# Refining a minibinder against a Streptomyces primase/polymerase domain

The target is the DNA primase/polymerase bifunctional N-terminal domain-containing protein from Streptomyces sp. SID3343.

Target sequence: MFDLIPAYGRLPQPSPTQNPYAPRLVAAGETFDVVEVDELLGRAVLAVLRTRNVPIGPVLHDRRHRKIGFLIPPTPVNDIPPRDRRTSPRHHGQGAWITFPPPGQPNGGPLTWLIEPTTHHLTDLRRLRTAITEAAHTLTSRARPGVE

Starting binder sequence: HKRLSMIEELELMIKDFEQELKKVKKKTKTKDTKKDKKKIKAMEEFLEVMKEYLKYLKKEERRKRQ

A model of the two together, with the target as the first chain:
Amino acid sequence: MFDLIPAYGRLPQPSPTQNPYAPRLVAAGETFDVVEVDELLGRAVLAVLRTRNVPIGPVLHDRRHRKIGFLIPPTPVNDIPPRDRRTSPRHHGQGAWITFPPPGQPNGGPLTWLIEPTTHHLTDLRRLRTAITEAAHTLTSRARPGVE
Amino acid sequence: HKRLSMIEELELMIKDFEQELKKVKKKTKTKDTKKDKKKIKAMEEFLEVMKEYLKYLKKEERRKRQ
């Protein structure tokens, strides 16, 4: 009997969320933060991380808003850069609440794990930021092949 | 005693969460702070996700009966 995701919080109240098809609302900032990007960018980031052999922690896919979220170690609030554009990555830390998919993970749901939380490993923030920059450049270069 | 189905359990969760959301909105009505708005938005998003999973479960149950 092991809690396979002890690095992820539970709802702070004793809510009996025992339904395997029910999502959970989890506070960020204690055991994990989330970096959220647009779906297209997020898939490119995954490709960069895999190409560079960077270990990848859990990854969320929000189909309703077309977003991908990378779980990372908690980041002190003073180390979180302010957002300068709507298209910039969004960092969810302390004070944010994250919806997790149900543990049963029904196919076709509005939220799913692209990479399930089967270990304590979380994606390294510095490596993630580098991959985001590289992926964004690649997407811009593909959209305008004659410019470079 | 009867056992609730997964759909009935989720329906009860949604009902209970709607009541909790109403309580939270009532407590913050006069102080609509930035932190309170963020929490309420997160609770509303979570409620919508629960409702979408309920629809999915009902669709899957109907499909299995065919």

All structures and outcomes here are computed predictions, unverified by experiment.

## 1. L10V

Against the target, the L10V variant is predicted to perform worse than the baseline, the starting design. Leu10, in the binder's first helix, rests against target Ala22, whereas valine only grazes Ala22 and Asn19, probably for lack of reach. Elsewhere, binder Phe17 and Tyr53 gain contacts, but binder Glu45 loses its salt bridge to target Arg64.

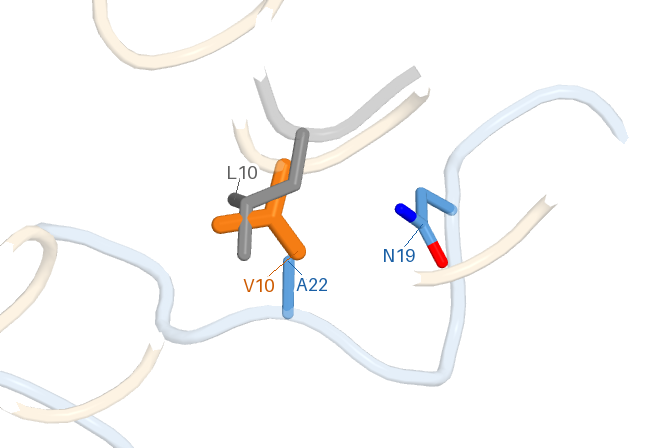
L10V beside target Asn19 and Ala22, with the old side chain gray, the new one orange and target residues blue. Here and below, any dashes link polar atoms that lie close in one sampled model; the description keeps to bonds found in a majority of the models.

## 2. E45V

Benchmarked against the baseline, the E45V variant ranks lower for predicted binding. Glu45, in the binder's second helix, forms a salt bridge with Arg64 on a target loop. Valine is short and uncharged and finds no lasting partner, so the lost charge pair is the likely cost.

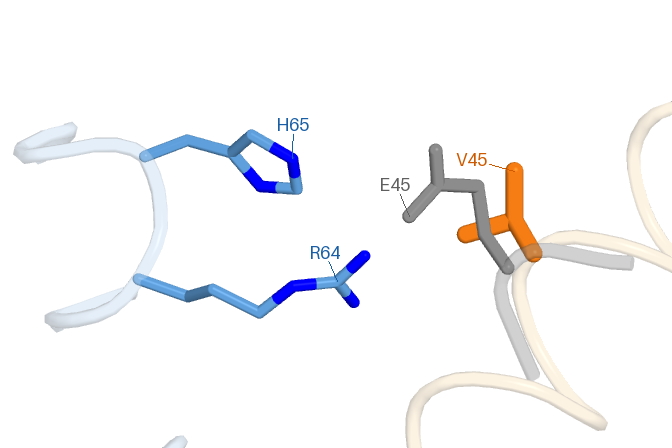
E45V with target Arg64 and His65.

## 3. F17L

With F17L, the binder is expected to hold the target more loosely. Phe17, in the binder's first helix, only brushes target Leu25, and leucine makes no consistent contact. So faint an interaction offers little explanation for the decline.

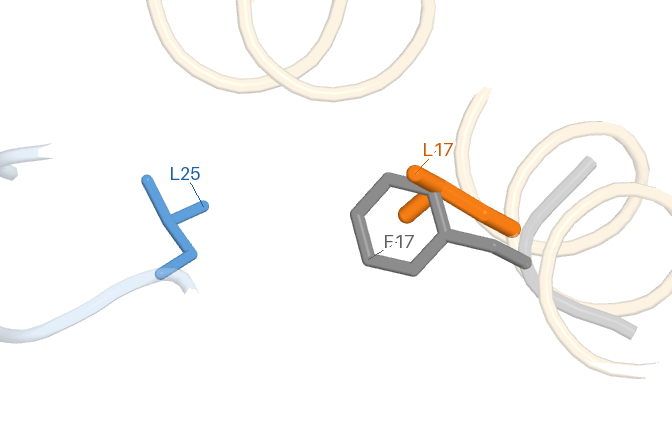
F17L near target Leu25.

## 4. M50H

In the M50H variant, binding is expected to decrease sharply relative to the baseline. Met50, in the binder's second helix, lies against target Pro23. With histidine, the complex cannot be modelled reliably, so the new contacts are unknown. A rigid ring may fit poorly where a flexible chain can adapt.

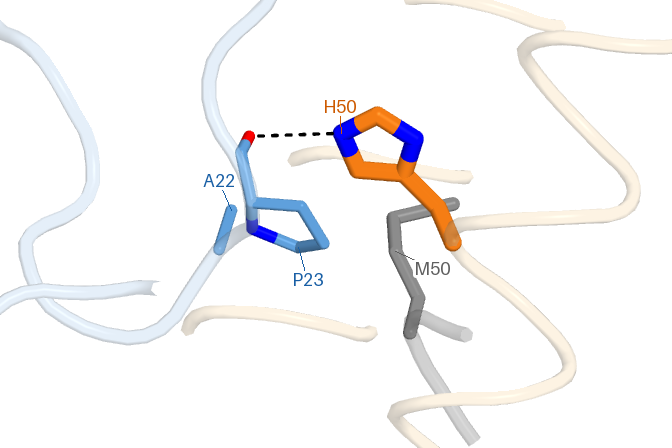
M50H with target Ala22 and Pro23.

## 5. L10M

If L10M is introduced, the predicted verdict for binding is improvement. Methionine keeps leucine's contact with target Ala22, and binder Val49 now also meets target Leu111. Taken with the valine result, this suggests that a longer, more flexible hydrophobic chain sits better against this loop. L10M becomes the baseline.

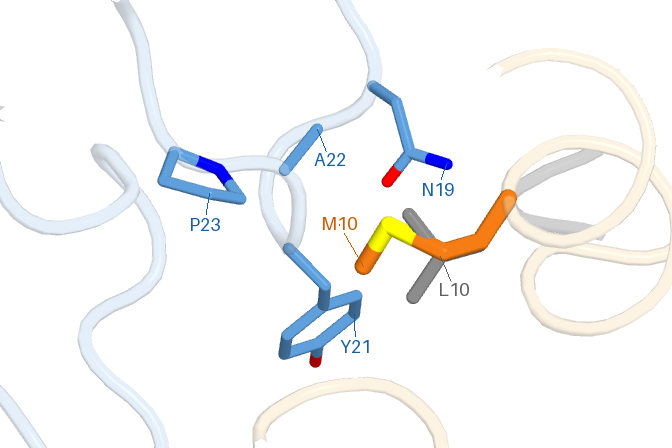
L10M among target Asn19, Tyr21, Ala22 and Pro23.

## 6. V49A

The V49A variant is predicted to perform worse against the target than the baseline. Val49, in the binder's second helix, nestles among target Pro23, Arg64, Thr99 and Leu111. Alanine only skims the first three, and binder Glu52 loses a salt bridge to Arg64. Trimming valine's branches probably leaves this space underfilled.

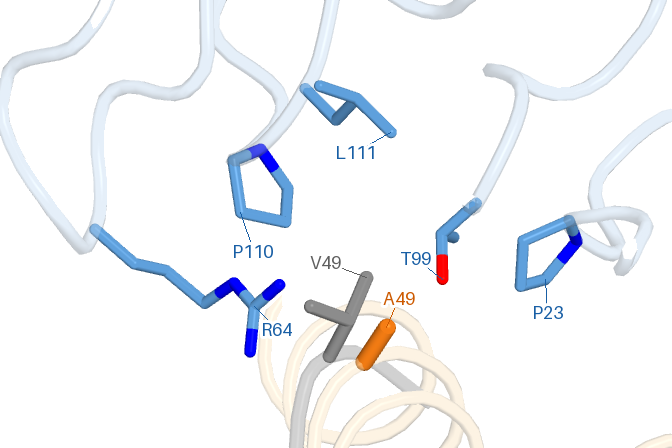
V49A with target Pro23, Arg64, Thr99, Pro110 and Leu111.

## 7. A42H

Compared with the baseline, the A42H variant ranks far lower for predicted binding. Ala42, in the binder's second helix, sits against target Trp97. Histidine touches both Trp97 and Ala96, but binder Lys38 loses Ala96, and binder Met6 loses its backbone hydrogen bond to target Asn19. The bulkier ring may push the binder out of position, outweighing its added contact.

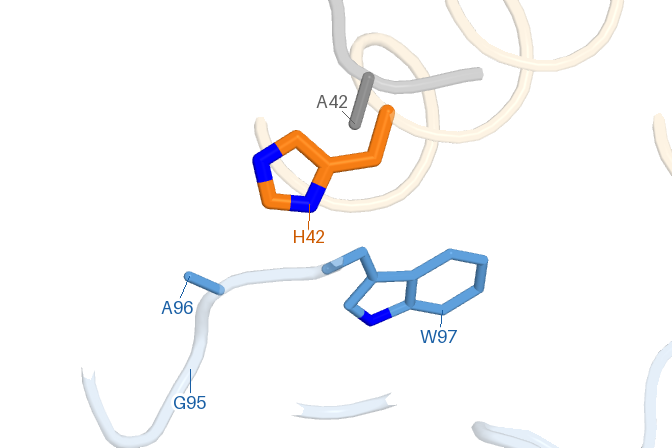
A42H beside target Gly95, Ala96 and Trp97.

## 8. Y53N

With Y53N, the binder is expected to grip the target much more loosely. Tyr53, in the binder's second helix, lies among target Pro23, Pro102, Pro106, Gly109 and Pro110 and hydrogen-bonds to the backbone of Leu111. Asparagine yields no trustworthy model of the complex. Aromatic rings pair well with prolines, and a short amide can probably replace neither that surface nor the hydroxyl's reach.

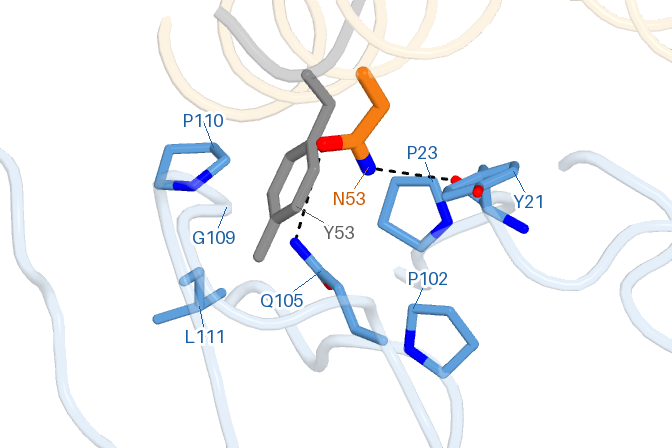
Y53N among target Pro23, Pro102, Gly109, Pro110 and Leu111.

## 9. E52M

Once E52M is made, binding is expected to increase relative to the baseline. Glu52, in the binder's second helix, leans on target Arg64 and Pro110 and forms a salt bridge with the arginine. Methionine gives up the bridge but stays against both, plausibly a better match for the proline ring and arginine's hydrocarbon stem.

Binder Met10 also gains target Asn19, while binder Ala42 and Val49 lose some packing. The baseline is now L10M+E52M.

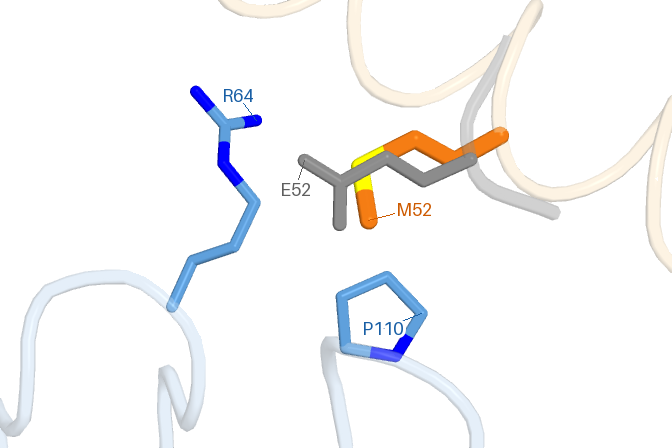
E52M with target Arg64 and Pro110.

## 10. Y56F

For Y56F, the computed verdict on binding is improvement. Tyr56, further along the binder's second helix, contacts target Tyr21 and Pro106. Phenylalanine keeps Tyr21 and trades Pro106 for Gly108, Gly109 and Pro110. Without the hydroxyl, the ring may settle more closely on this loop, where glycines leave the backbone accessible. The baseline becomes L10M+E52M+Y56F.

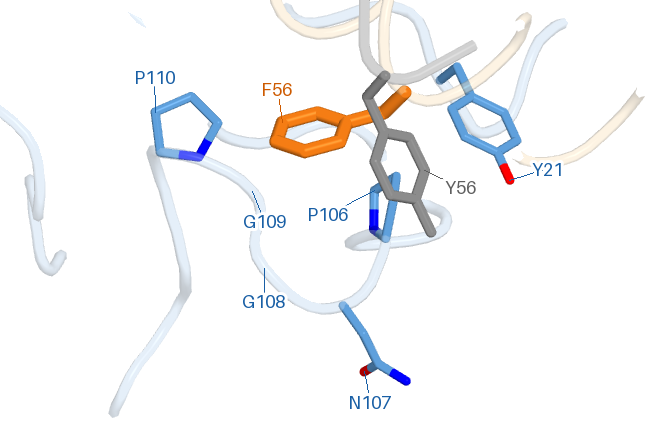
Y56F with target Tyr21 and the loop from Pro106 to Pro110.

## 11. M50E

Against the target, the M50E variant is predicted to perform on par with the baseline. Glutamate lies against target Pro23 just as methionine does. Since a charge is tolerated here and histidine is not, flexibility or shape may matter more than polarity. The baseline keeps Met50.

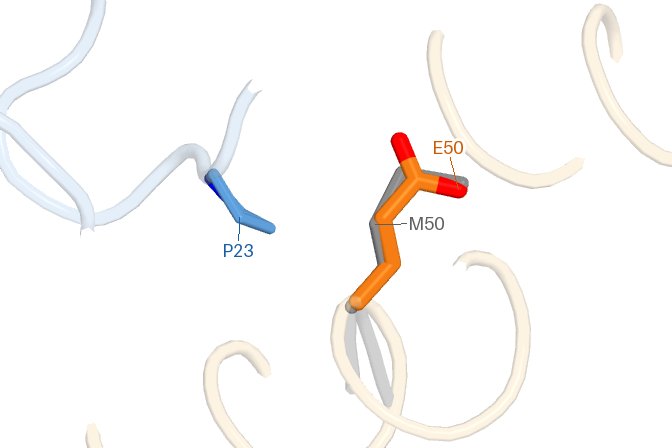
M50E beside target Pro23.

## 12. K38R

Set beside the baseline, the K38R variant ranks about equally for predicted binding. Lys38, in the binder's second helix, rests on target Ala96, while arginine lightly touches Gly95 and Ala96. Both are long and positive, and neither forms a salt bridge with the target, which may explain the tie. Lys38 stays.

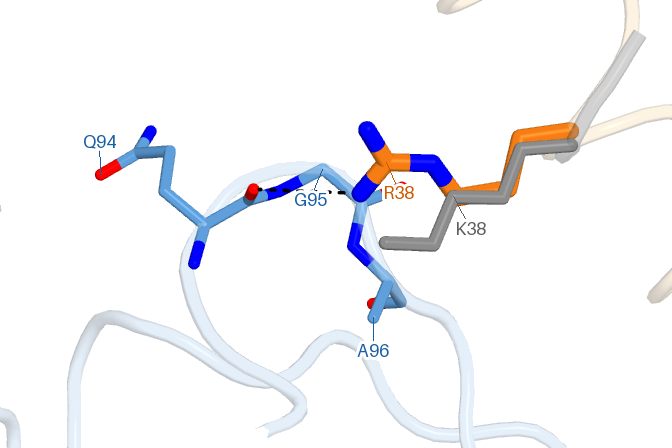
K38R near target Gln94, Gly95 and Ala96.

## 13. M6K

With M6K, the binder is predicted to bind the target more loosely. Met6, early in the binder's first helix, contacts target Asn19 and Pro20 and makes a backbone hydrogen bond to Asn19. Lysine gives these up and lies against target Tyr21, while binder Met10 loses Tyr21 and binder Phe56 loses target Gly109. A charged tip seems to suit this loop less well, shifting the local fit.

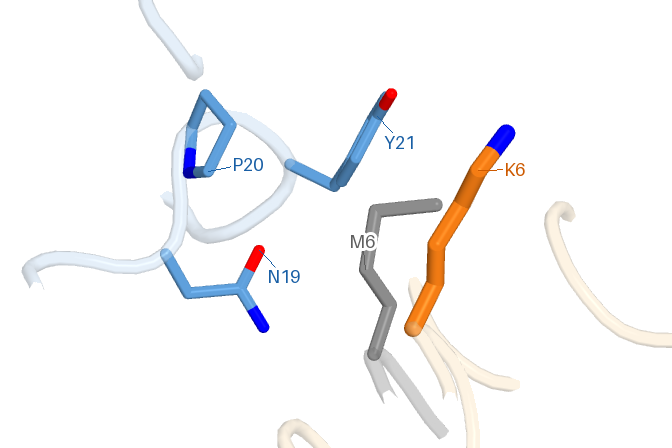
M6K with target Asn19, Pro20 and Tyr21.

## 14. F46M

In the F46M variant, binding is expected to fall far below the baseline. Phe46, in the binder's second helix, covers target Pro23, Arg24, Leu25 and Thr99. Methionine keeps all but Thr99. Binder Met6 and Glu9 lose their hydrogen bonds to target Asn19, although some new packing appears elsewhere. Hydrophobicity alone seems insufficient: the broad, rigid ring probably helps seat the binder on the target's strands.

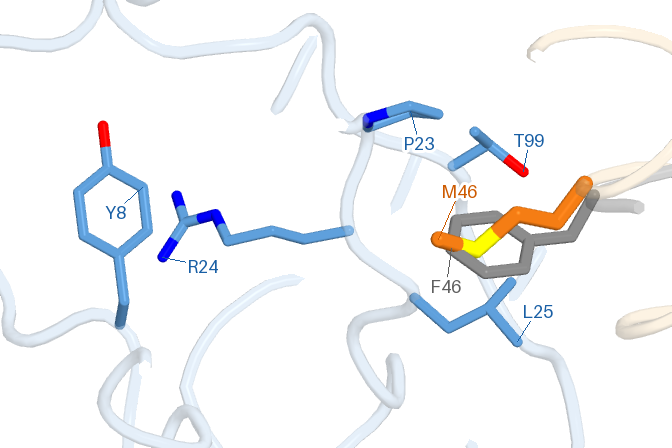
F46M with target Pro23, Arg24, Leu25 and Thr99.

## 15. M52N

If M52N is introduced, the predicted verdict for binding is severe impairment. Binder Met52 lies along target Arg64 and Pro110, which asparagine hardly reaches. Binder Glu9, Met10 and Phe56 lose contacts too, while binder Met6 gains target Tyr21. Glutamate and methionine both span this gap, so length appears important, with a nonpolar chain doing best.

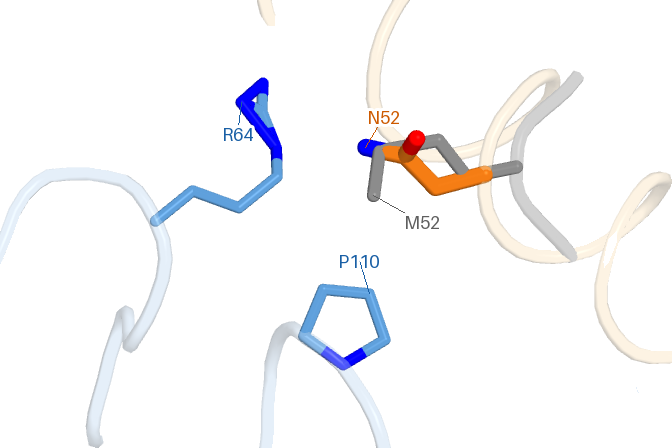
M52N beside target Arg64 and Pro110.

## 16. F17A

The F17A variant is predicted to perform about as well against the target as the baseline. Binder Phe17 now rests on target Leu25, and alanine keeps no stable contact, so the ring seems dispensable. The contacts do not explain why leucine fares worse, though that change is made on an earlier baseline. Phe17 stays.

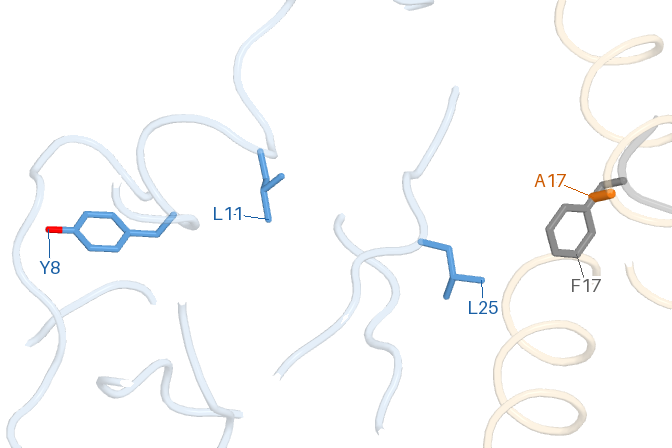
F17A near target Tyr8, Leu11 and Leu25.

## What this target wants from a binder

The best design is L10M+E52M+Y56F. It ranks far above the starting design for predicted binding, and its interface is modelled with confidence.

Final binder sequence: HKRLSMIEEMELMIKDFEQELKKVKKKTKTKDTKKDKKKIKAMEEFLEVMKMYLKFLKKEERRKRQ

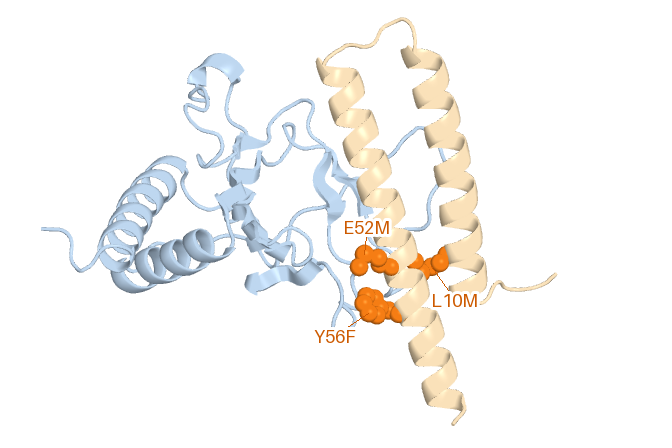
The final complex, with the target pale blue, the binder pale orange and the side chains changed from the start as orange spheres.

The predictions favor an interface carried mainly by the binder's second helix. Binder Phe46 supplies a broad ring over target Pro23 to Leu25 and Thr99, with binder Val49 filling the space alongside. Binder Tyr53 fits among the target's prolines and hydrogen-bonds to its backbone, while binder position 56 prefers phenylalanine to tyrosine against the glycine-rich loop.

Around target Arg64, the favored pairing is a negative charge at binder position 45 and a long nonpolar chain at 52. In the first helix, methionines at 6 and 10 suit the target loop from Asn19 to Ala22. There is some latitude: glutamate at binder position 50, arginine at 38 and alanine at 17 each leave predicted binding about level.

The predictions argue against shortening the binder's side chains at 10, 45, 49, 52 or 53, removing the ring at 46, or placing lysine at 6 or leucine at 17. Histidine is strongly disfavored both at 42, where a small residue seems to fit best, and at 50, where a flexible one does.